User: The target is a DUF3764 domain-containing protein from a Deltaproteobacteria bacterium.

Target sequence: MKILASAKITKGWDHWKSVFESDRHKQIRSDAGVDVVGYGYHPETGRAYVVQEVVSMETMQKVMVENQNALDEVGVDMSTMQMIPLEG

Starting nanobody, numbered sequentially along the chain: DVQLVESGGGLVQPGGSLRLSCAASGDIPIIFKMGWYRQAPGKQRELVATITSKGSGNYADSVKGRFTISRDNAKNTVYLQMNSLRPEDTAVYYCNALIFLRGGSAEGYWGQGTLVTVSS

The predicted pose of the binder on its target:
């Protein structure tokens, strides 16, 4: 299923992008069945946005629970995490 | 609807111990993280400890070695064992949980607080 994920970032856009595109984080997503369609940053809100294909919403939530260290490394404020299912 | 209920606060002498409990109840799909915060009179609320789903604890420097956070995932309950209590630990202690909603978003919940007083 396709989702739009977003959260406020805590370590800056350049850092977020660098870590998100790293081989380590690509491997984490590949192992979890996550395919990134696209991503971007909204400076006025400080939020990063990712469109991605995932197995299910529940599976994606569990992946985030299991990979809290990776989320800390990329620098997201999980209290602001939003995930919206998309048709398409 | 999610509710957090703290218990275990009270009056204790310096050097004493207390154990706080916080039970999460209601329609709880997935808990991301739980923790304890405290607020002393005239001060801002501060982090005391957090615990991950895997049981790894993280602590404020002021409580390291004296406080231990733990959880029972089956009961959606977090505990704070407080040893070697000092007068400066006097505060209202608040439970916090970050929970994924069924719609996919995360939301923070707070308990009402439990008062801990450390006094001779």
């Amino acid at each position: 299923m396709k989702i739009l994920a977003s959260a406020k970032i805590t370590k800056g856009w350049d850092h977020w992008k660098s870590v998100f595109e790293s081989d380590r984080h690509k491997q984490i997503r590949s192992d979890a069945g996550v395919d990134v369609v696209g991503y971007g940053y909204h400076p006025e809100t400080g939020r990063a946005y990712v469109v991605q294909e995932v197995v299910s919403m529940e599976t994606m939530q569990k992946v985030m629970v299991e990979n809290q260290n990776a989320l800390d490394e990329v620098g997201v404020d999980m209290s602001t995490m939003q995930m919206i299912p998309l048709e398409g | 609807d999610v509710q957090l209920v703290e218990s275990g606060g009270g009056l204790v002498q310096p050097g004493g111990s207390l154990r706080l409990s916080c039970a999460a109840s209601g329609d709880i799909p997935i808990i991301f993280k739980m923790g304890w915060y405290r607020q002393a009179p005239g001060k801002q609320r501060e982090l005391v400890a957090t615990i991950t789903s895997k049981g790894s604890g993280n602590y404020a420097d002021s409580v390291k070695g004296r406080f231990t956070i733990s959880r029972d995932n089956a009961k959606n309950t977090v505990y704070l064992q407080m040893n070697s209590l000092r007068p400066e630990d006097t505060a209202v202690y608040y439970c916090n949980a970050l929970i994924f909603l069924r719609g996919g978003s995360a939301e923070g919940y707070w308990g009402q607080g439990t008062l801990v007083t450390v006094s001779s």

Advisor: Every structure and binding change here is computed by a model that assesses predicted interfaces, and none is measured.

User: How does the nanobody fare with I31Q+K33G+S53A?

Advisor: It comes out far behind in the prediction. Ile31 and Lys33 in CDR1 and Ser53 in CDR2 originally only graze the target's helical Val65 and Gln68. After the swaps, the model cannot place the binder reliably. Such light contacts don't explain the loss, and the starting design remains the template.

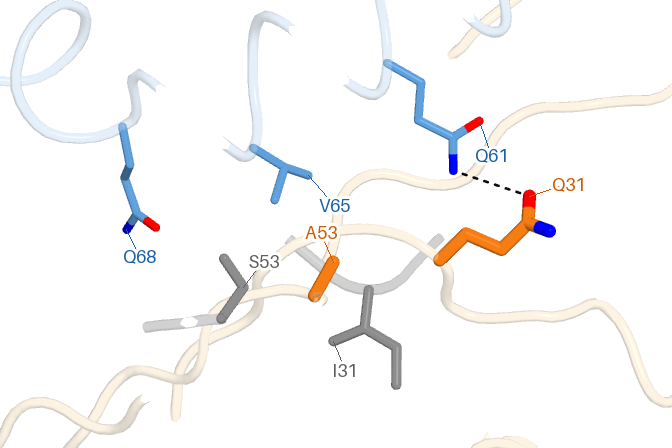
S53A and I31Q near the target's Gln61, Val65 and Gln68, with old side chains gray, new ones orange and target residues blue. Dashes in these pictures mark polar contacts in a single prediction; the text follows the consensus of the predictions, so the two can differ.

User: What about F32N+G103Y?

Advisor: This candidate underperforms badly in silico. The binder's Phe32 rests against the target's Met64, Val65, Gln68, Leu71 and Met78, a largely hydrophobic patch that small, polar asparagine would probably cover poorly. In CDR3, tyrosine also adds bulk where Gly103 skims the target's Met57, Met83 and Pro85. No dependable pose emerges, and either swap could be responsible.

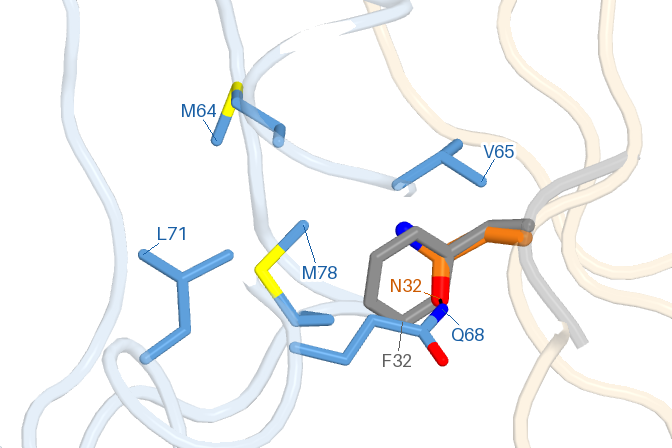
F32N beside the target's Met64, Val65, Gln68, Leu71 and Met78.

User: And F32Y+S105N+G108E?

Advisor: These swaps are expected to help, and the candidate becomes the template. Tyr32 keeps phenylalanine's packing and its backbone hydrogen bond to the target's Gln68. In CDR3, Ser105 hardly meets the target, whereas Asn105 lies against its Gln82 and hydrogen-bonds to the backbone of its Met83. Glu108 reaches the target's Ser79, where glycine had no steady contact. The new CDR3 contacts plausibly contribute, though no swap is tested alone.

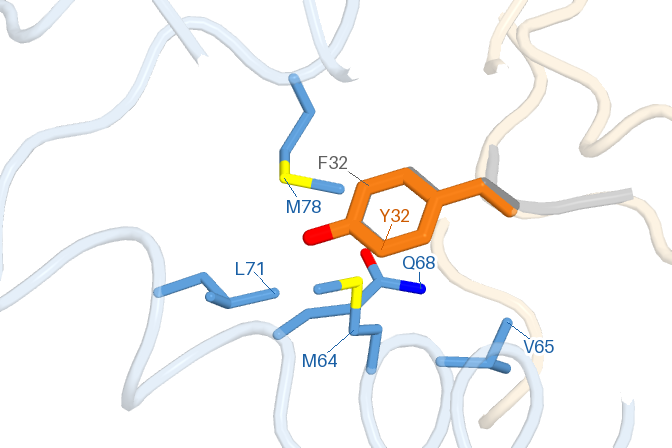
F32Y among the target's Met64, Val65, Gln68, Leu71 and Met78.

User: What does L101Q+G104I do in CDR3?

Advisor: It falls far behind the template in the prediction. The binder's Leu101 makes a backbone hydrogen bond to the target's Gln61, but Gln101 only brushes that residue. Ile104 settles against the target's Met83, which glycine merely grazed. Since glutamine has the same backbone atoms as leucine, the lost bond suggests that the loop shifts.

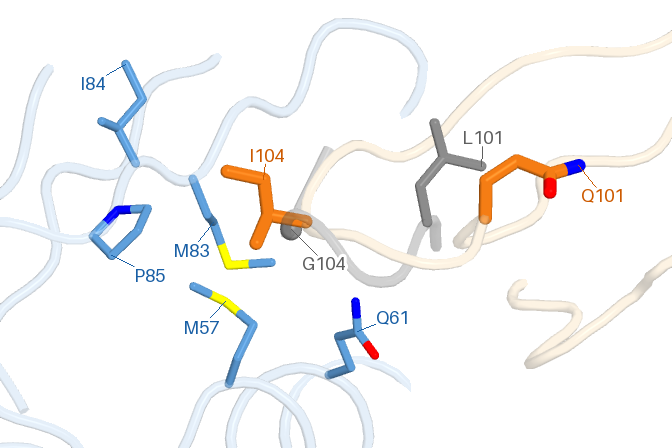
G104I and L101Q near the target's Met57, Gln61 and Met83.

User: How about Y32H+S53M?

Advisor: The pair is expected to hurt considerably. The binder's His32 keeps the backbone bond to the target's Gln68 and still meets Val65 and Met78, but loses Met64 and Leu71. A smaller, more polar ring seems to cover this patch less well. In CDR2, Met53 presses against the target's Val65 more than serine does, without rescuing the candidate.

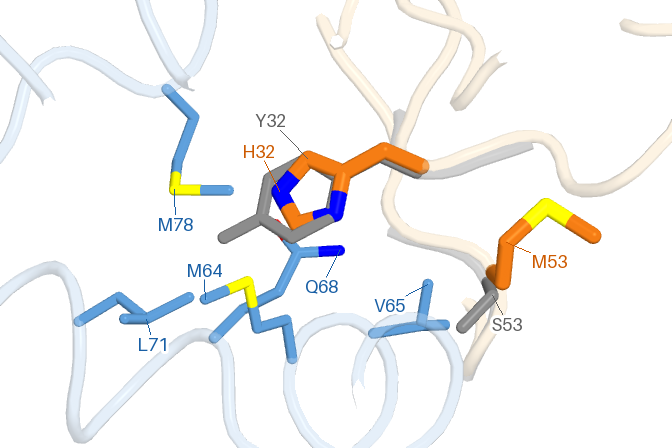
Y32H and S53M facing the target's Met64, Val65, Gln68, Leu71 and Met78.

User: What happens with I30E+G104W?

Advisor: It underperforms by a wide margin in silico, with no trustworthy pose. Ile30 in CDR1 leans on the target's Gln61 and Lys62. Glutamate could in principle pair with that lysine, but gives up a hydrophobic side chain. Tryptophan may also crowd the CDR3 loop where Gly104 passes the target's Met57 and Met83.

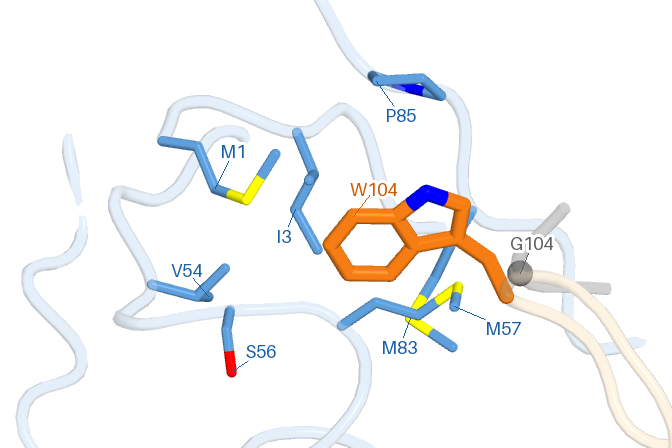
G104W near the target's Met57, Met83 and Pro85.

User: And P29S+S56D?

Advisor: This candidate comes out ahead in the prediction, and both swaps join the template. In CDR1, Pro29 has no steady contact, while Ser29, small and polar, hydrogen-bonds to the target's Gln61. The binder's Ile30 trades the target's Lys62 for Val65, and its Phe100 gains the target's Met81. Position 56 in CDR2 makes no lasting contact before or after, so the contacts point toward Ser29 without isolating it.

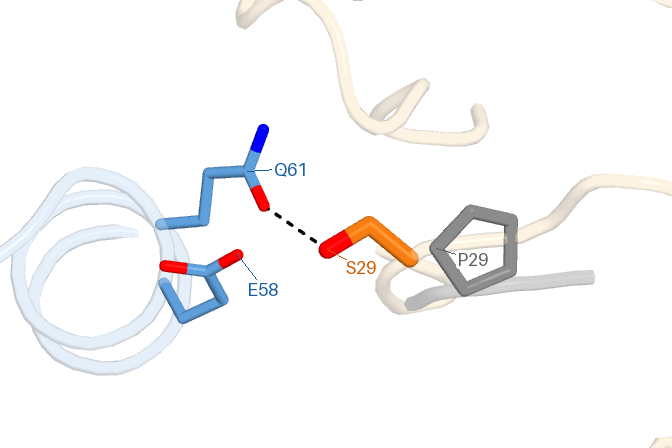
P29S beside the target's Glu58 and Gln61.

User: What comes of Y32F+L98F+G104I?

Advisor: The prediction puts it far behind, and the binder's placement becomes uncertain. Phenylalanine at binder position 32 makes the same contacts as tyrosine in the starting design, so the CDR3 swaps are likelier causes. Phe98 puts a rigid ring where leucine fits against the target's Met78 and Ser79, and Ile104 again replaces a flexible glycine.

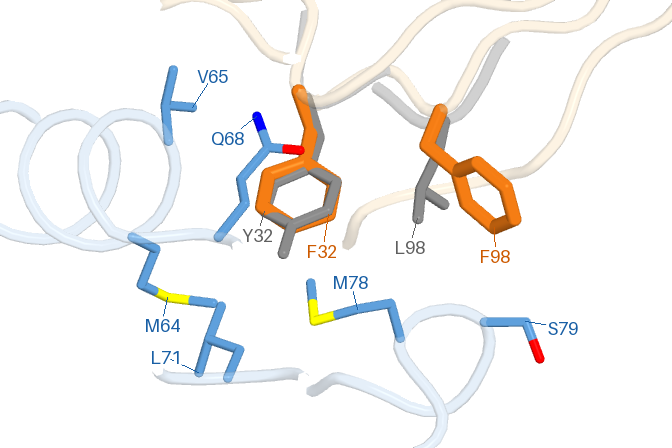
Y32F and L98F near the target's Met64, Val65, Gln68, Leu71, Met78 and Ser79.

User: How does N105F+A106V compare?

Advisor: It underperforms heavily in silico. In CDR3, Phe105 still lies against the target's Gln82, but its side chain cannot replace asparagine's hydrogen bond to the Met83 backbone. Val106 preserves alanine's backbone pairing with the target's Met81 and adds packing on Met78 and Met81, while the binder's Tyr32 loses the target's Met64. The added hydrophobic contact apparently fails to offset these losses.

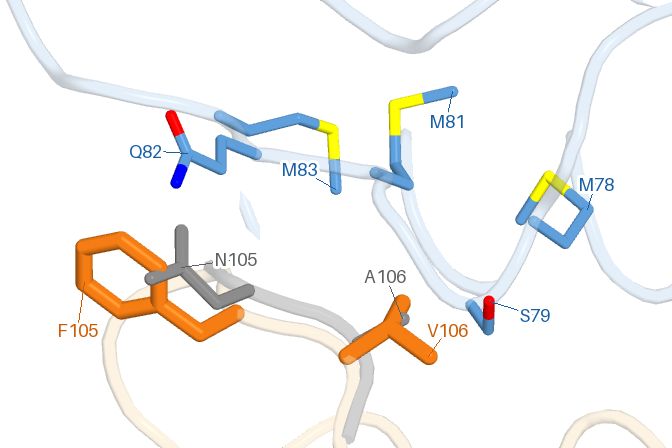
A106V and N105F along the target's Met78, Met81, Gln82 and Met83.

User: What about S29Y+L98M+N105I?

Advisor: Together they are expected to hurt a great deal. The binder's Tyr29 lies against the target's Glu58 and Gln61 but lacks serine's hydrogen bond. Met98 keeps leucine's contacts. Ile105 still meets the target's Gln82 but loses the bond to the Met83 backbone. The target's Met81 also loses its backbone pairing with the binder's Ala106 and its contact with Phe100. Although the binder's Ile30 regains the target's Lys62, packing seems a poor substitute for these hydrogen bonds.

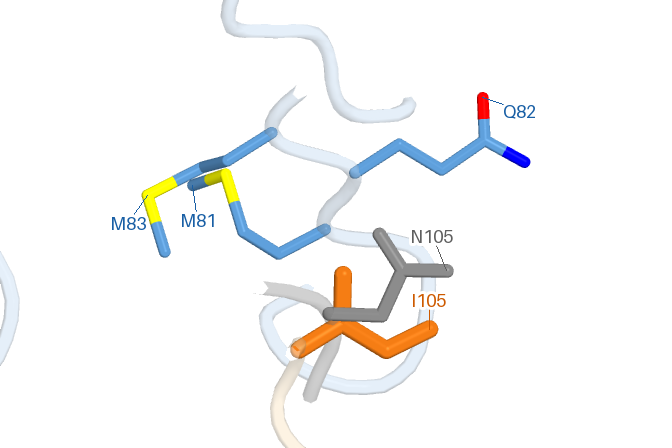
N105I beside the target's Met81, Gln82 and Met83.

User: And Y32K+L101H+A106L?

Advisor: This candidate comes out well behind in the prediction, without a credible pose. Lys32 would bring a charge to the hydrophobic patch that the binder's tyrosine covers. The CDR3 swaps alter residues whose backbones bond to the target's Gln61 and Met81. Any of these could disturb the fit.

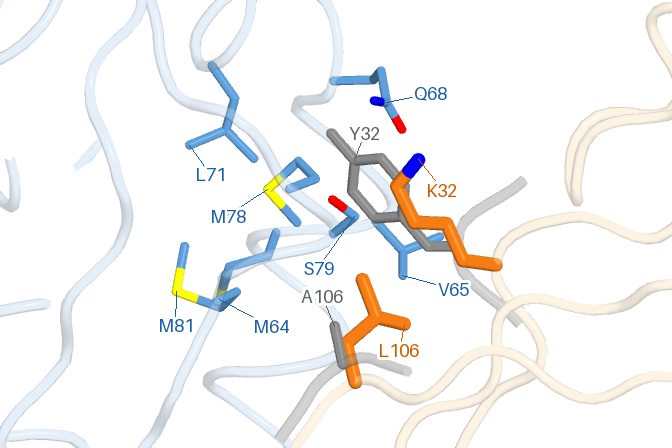
Y32K and A106L near the target's Met64, Val65, Leu71, Met78 and Met81.

User: What does S53G+G57L do in CDR2?

Advisor: It outperforms the template in silico, so both swaps carry forward. The binder's Gly53 grazes the target's Val65 and Gln68 just as serine does, and binder position 57 has no steady contact as either glycine or leucine. The contacts don't explain the gain, though a change in the loop's preferred shape is possible.

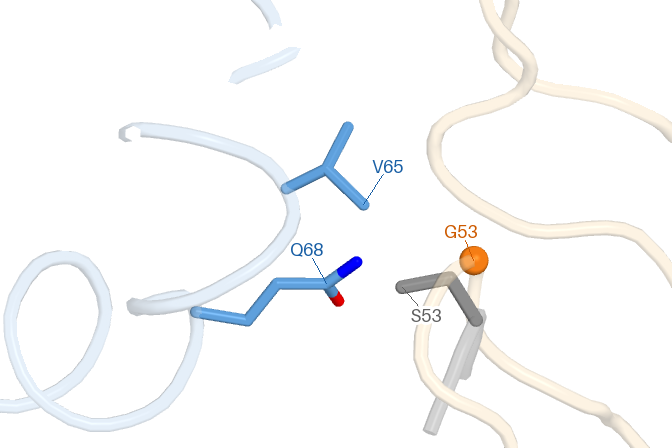
S53G next to the target's Val65 and Gln68.

User: How about S29A+K54R?

Advisor: It comes out about level in the prediction, and the template stays. In CDR2, Arg54 does what lysine does, lying against the target's Glu66 and hydrogen-bonding to its backbone, as suits a similarly long, positive side chain. The binder's Ala29 loses serine's bond to the target's Gln61. That bond therefore looks dispensable, unless arginine compensates for it.

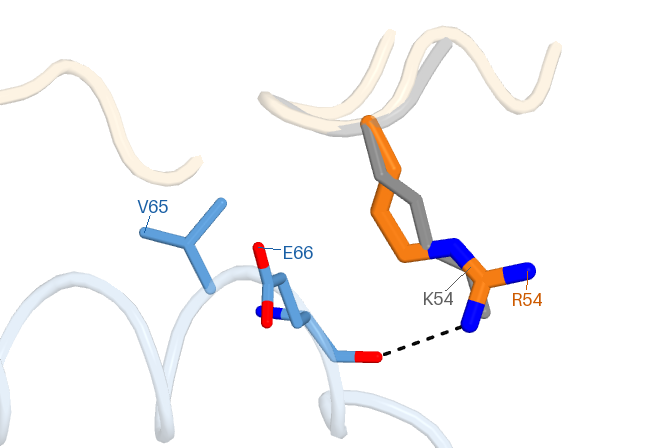
K54R beside the target's Val65 and Glu66.

User: What happens with Y32G+G53S?

Advisor: The candidate underperforms in silico. Without the ring, the binder's Gly32 only skims the target's Val65 and Gln68, and its neighbors rearrange. The binder's Ser53 rests on Val65 and bonds to its backbone, while Lys33 engages the target's Gln68 and forms a salt bridge with Asp72. However, the binder's Thr52 loses Gln68, and Lys54 loses its bond to the target's Glu66. The new, mostly polar contacts may only partly make up for the missing ring.

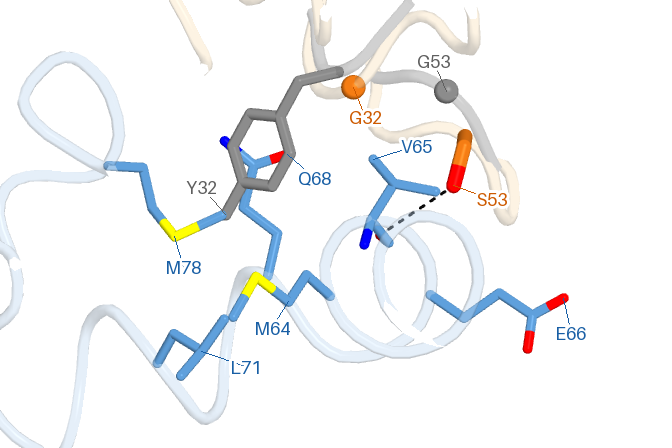
Y32G and G53S facing the target's Met64, Val65, Glu66, Gln68, Leu71 and Met78.

User: And F100V+G103A?

Advisor: These swaps are expected to hurt severely, and no reliable pose is found. Phe100 in CDR3 spans the target's Gln61, Met64, Val65, Met78, Met81 and Met83. Flexible methionine side chains mold well around an aromatic ring, and valine is probably too short to fill that space. Ala103 may also restrict the loop.

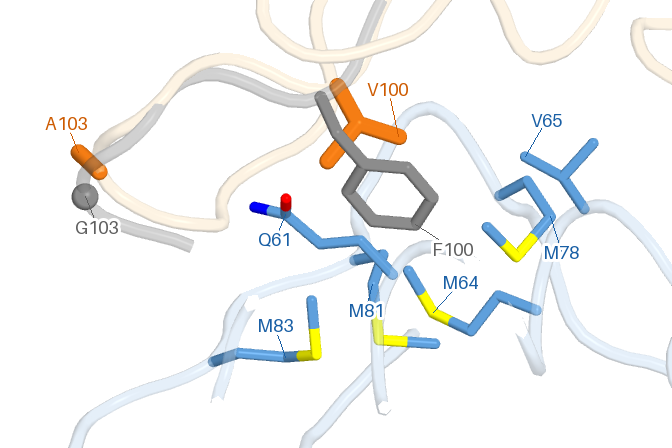
F100V and G103A near the target's Gln61, Met64, Val65, Met78, Met81 and Met83.

User: How does G104P+A106E fare?

Advisor: It lands far behind in the prediction, with no convincing placement. Proline would stiffen CDR3 where Gly104 passes close to the target's Met83. Glutamate would put a charge near the target's Met78 and Met81, where the binder's Ala106 pairs backbone to backbone. Their effects cannot be separated.

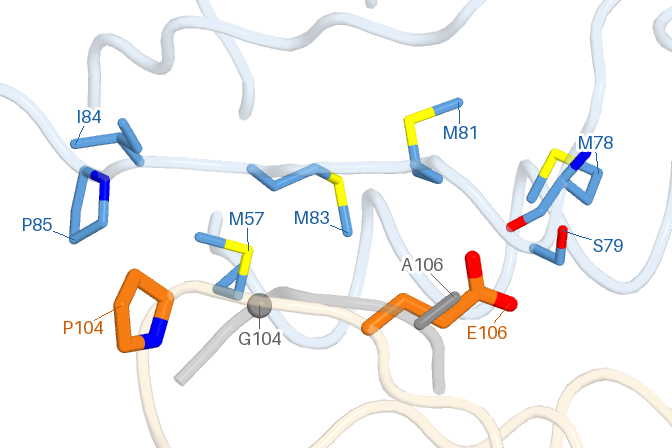
G104P and A106E near the target's Met57, Met78, Met81 and Met83.

User: What about S29T+G53D+F100L?

Advisor: It greatly underperforms in silico and yields no dependable pose. The binder's Thr29 retains a hydroxyl like the one that bonds to the target's Gln61, but Asp53 brings a charge near the target's Val65. Leu100 is hydrophobic, yet lacks the broad ring that phenylalanine sets among the target's methionines. The latter two swaps look the more disruptive.

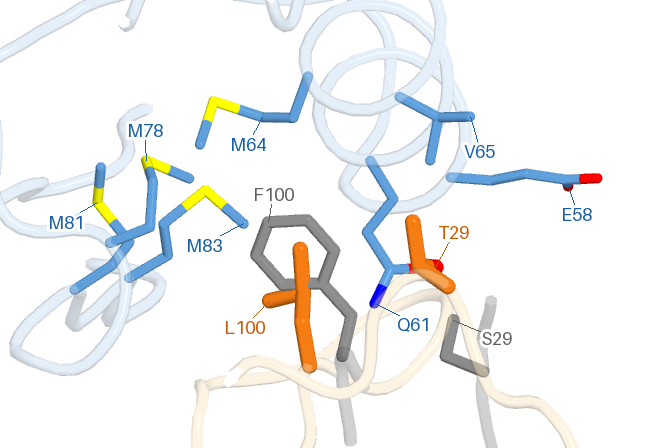
F100L and S29T near the target's Glu58, Gln61, Met64, Met78, Met81 and Met83.

User: Which design is best overall, and what does this target want from a binder?

Advisor: The best carries P29S+F32Y+S53G+S56D+G57L+S105N+G108E. It comes out far ahead of the start in the prediction, with a confidently modelled interface.

Its sequence: DVQLVESGGGLVQPGGSLRLSCAASGDISIIYKMGWYRQAPGKQRELVATITGKGDLNYADSVKGRFTISRDNAKNTVYLQMNSLRPEDTAVYYCNALIFLRGGNAEEYWGQGTLVTVSS

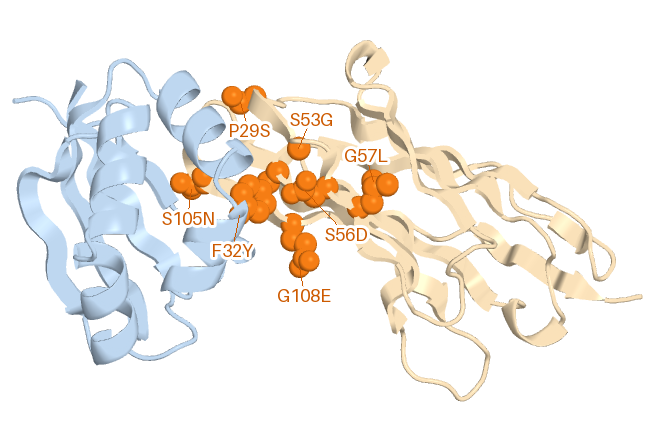
The whole final complex, with the target pale blue, the binder pale orange and side chains that differ from the start as orange spheres.

The predictions favor large aromatic rings at binder positions 32 and 100, as Tyr32 and Phe100 cover the target's hydrophobic surface around Met64, Val65 and Met78. The binder's Ile30 and Leu98 add aliphatic packing alongside.

Around that core, they favor hydrogen bonds from the binder's Asn105 to the target's Met83 backbone, from Ala106 to the Met81 backbone, and from the backbones of Tyr32 and Leu101 to the target's Gln68 and Gln61. A small residue suits binder position 29, and lysine or arginine at 54 suits the target's Glu66. The binder's Gly53, Asp56 and Leu57 are retained without a clear explanation from contacts.

The predictions argue against small or charged residues at binder position 32, smaller side chains at 100, hydrophobic replacements for Asn105, and replacing Gly103 or Gly104. Because every candidate combines swaps, these preferences remain inferences from the overall pattern.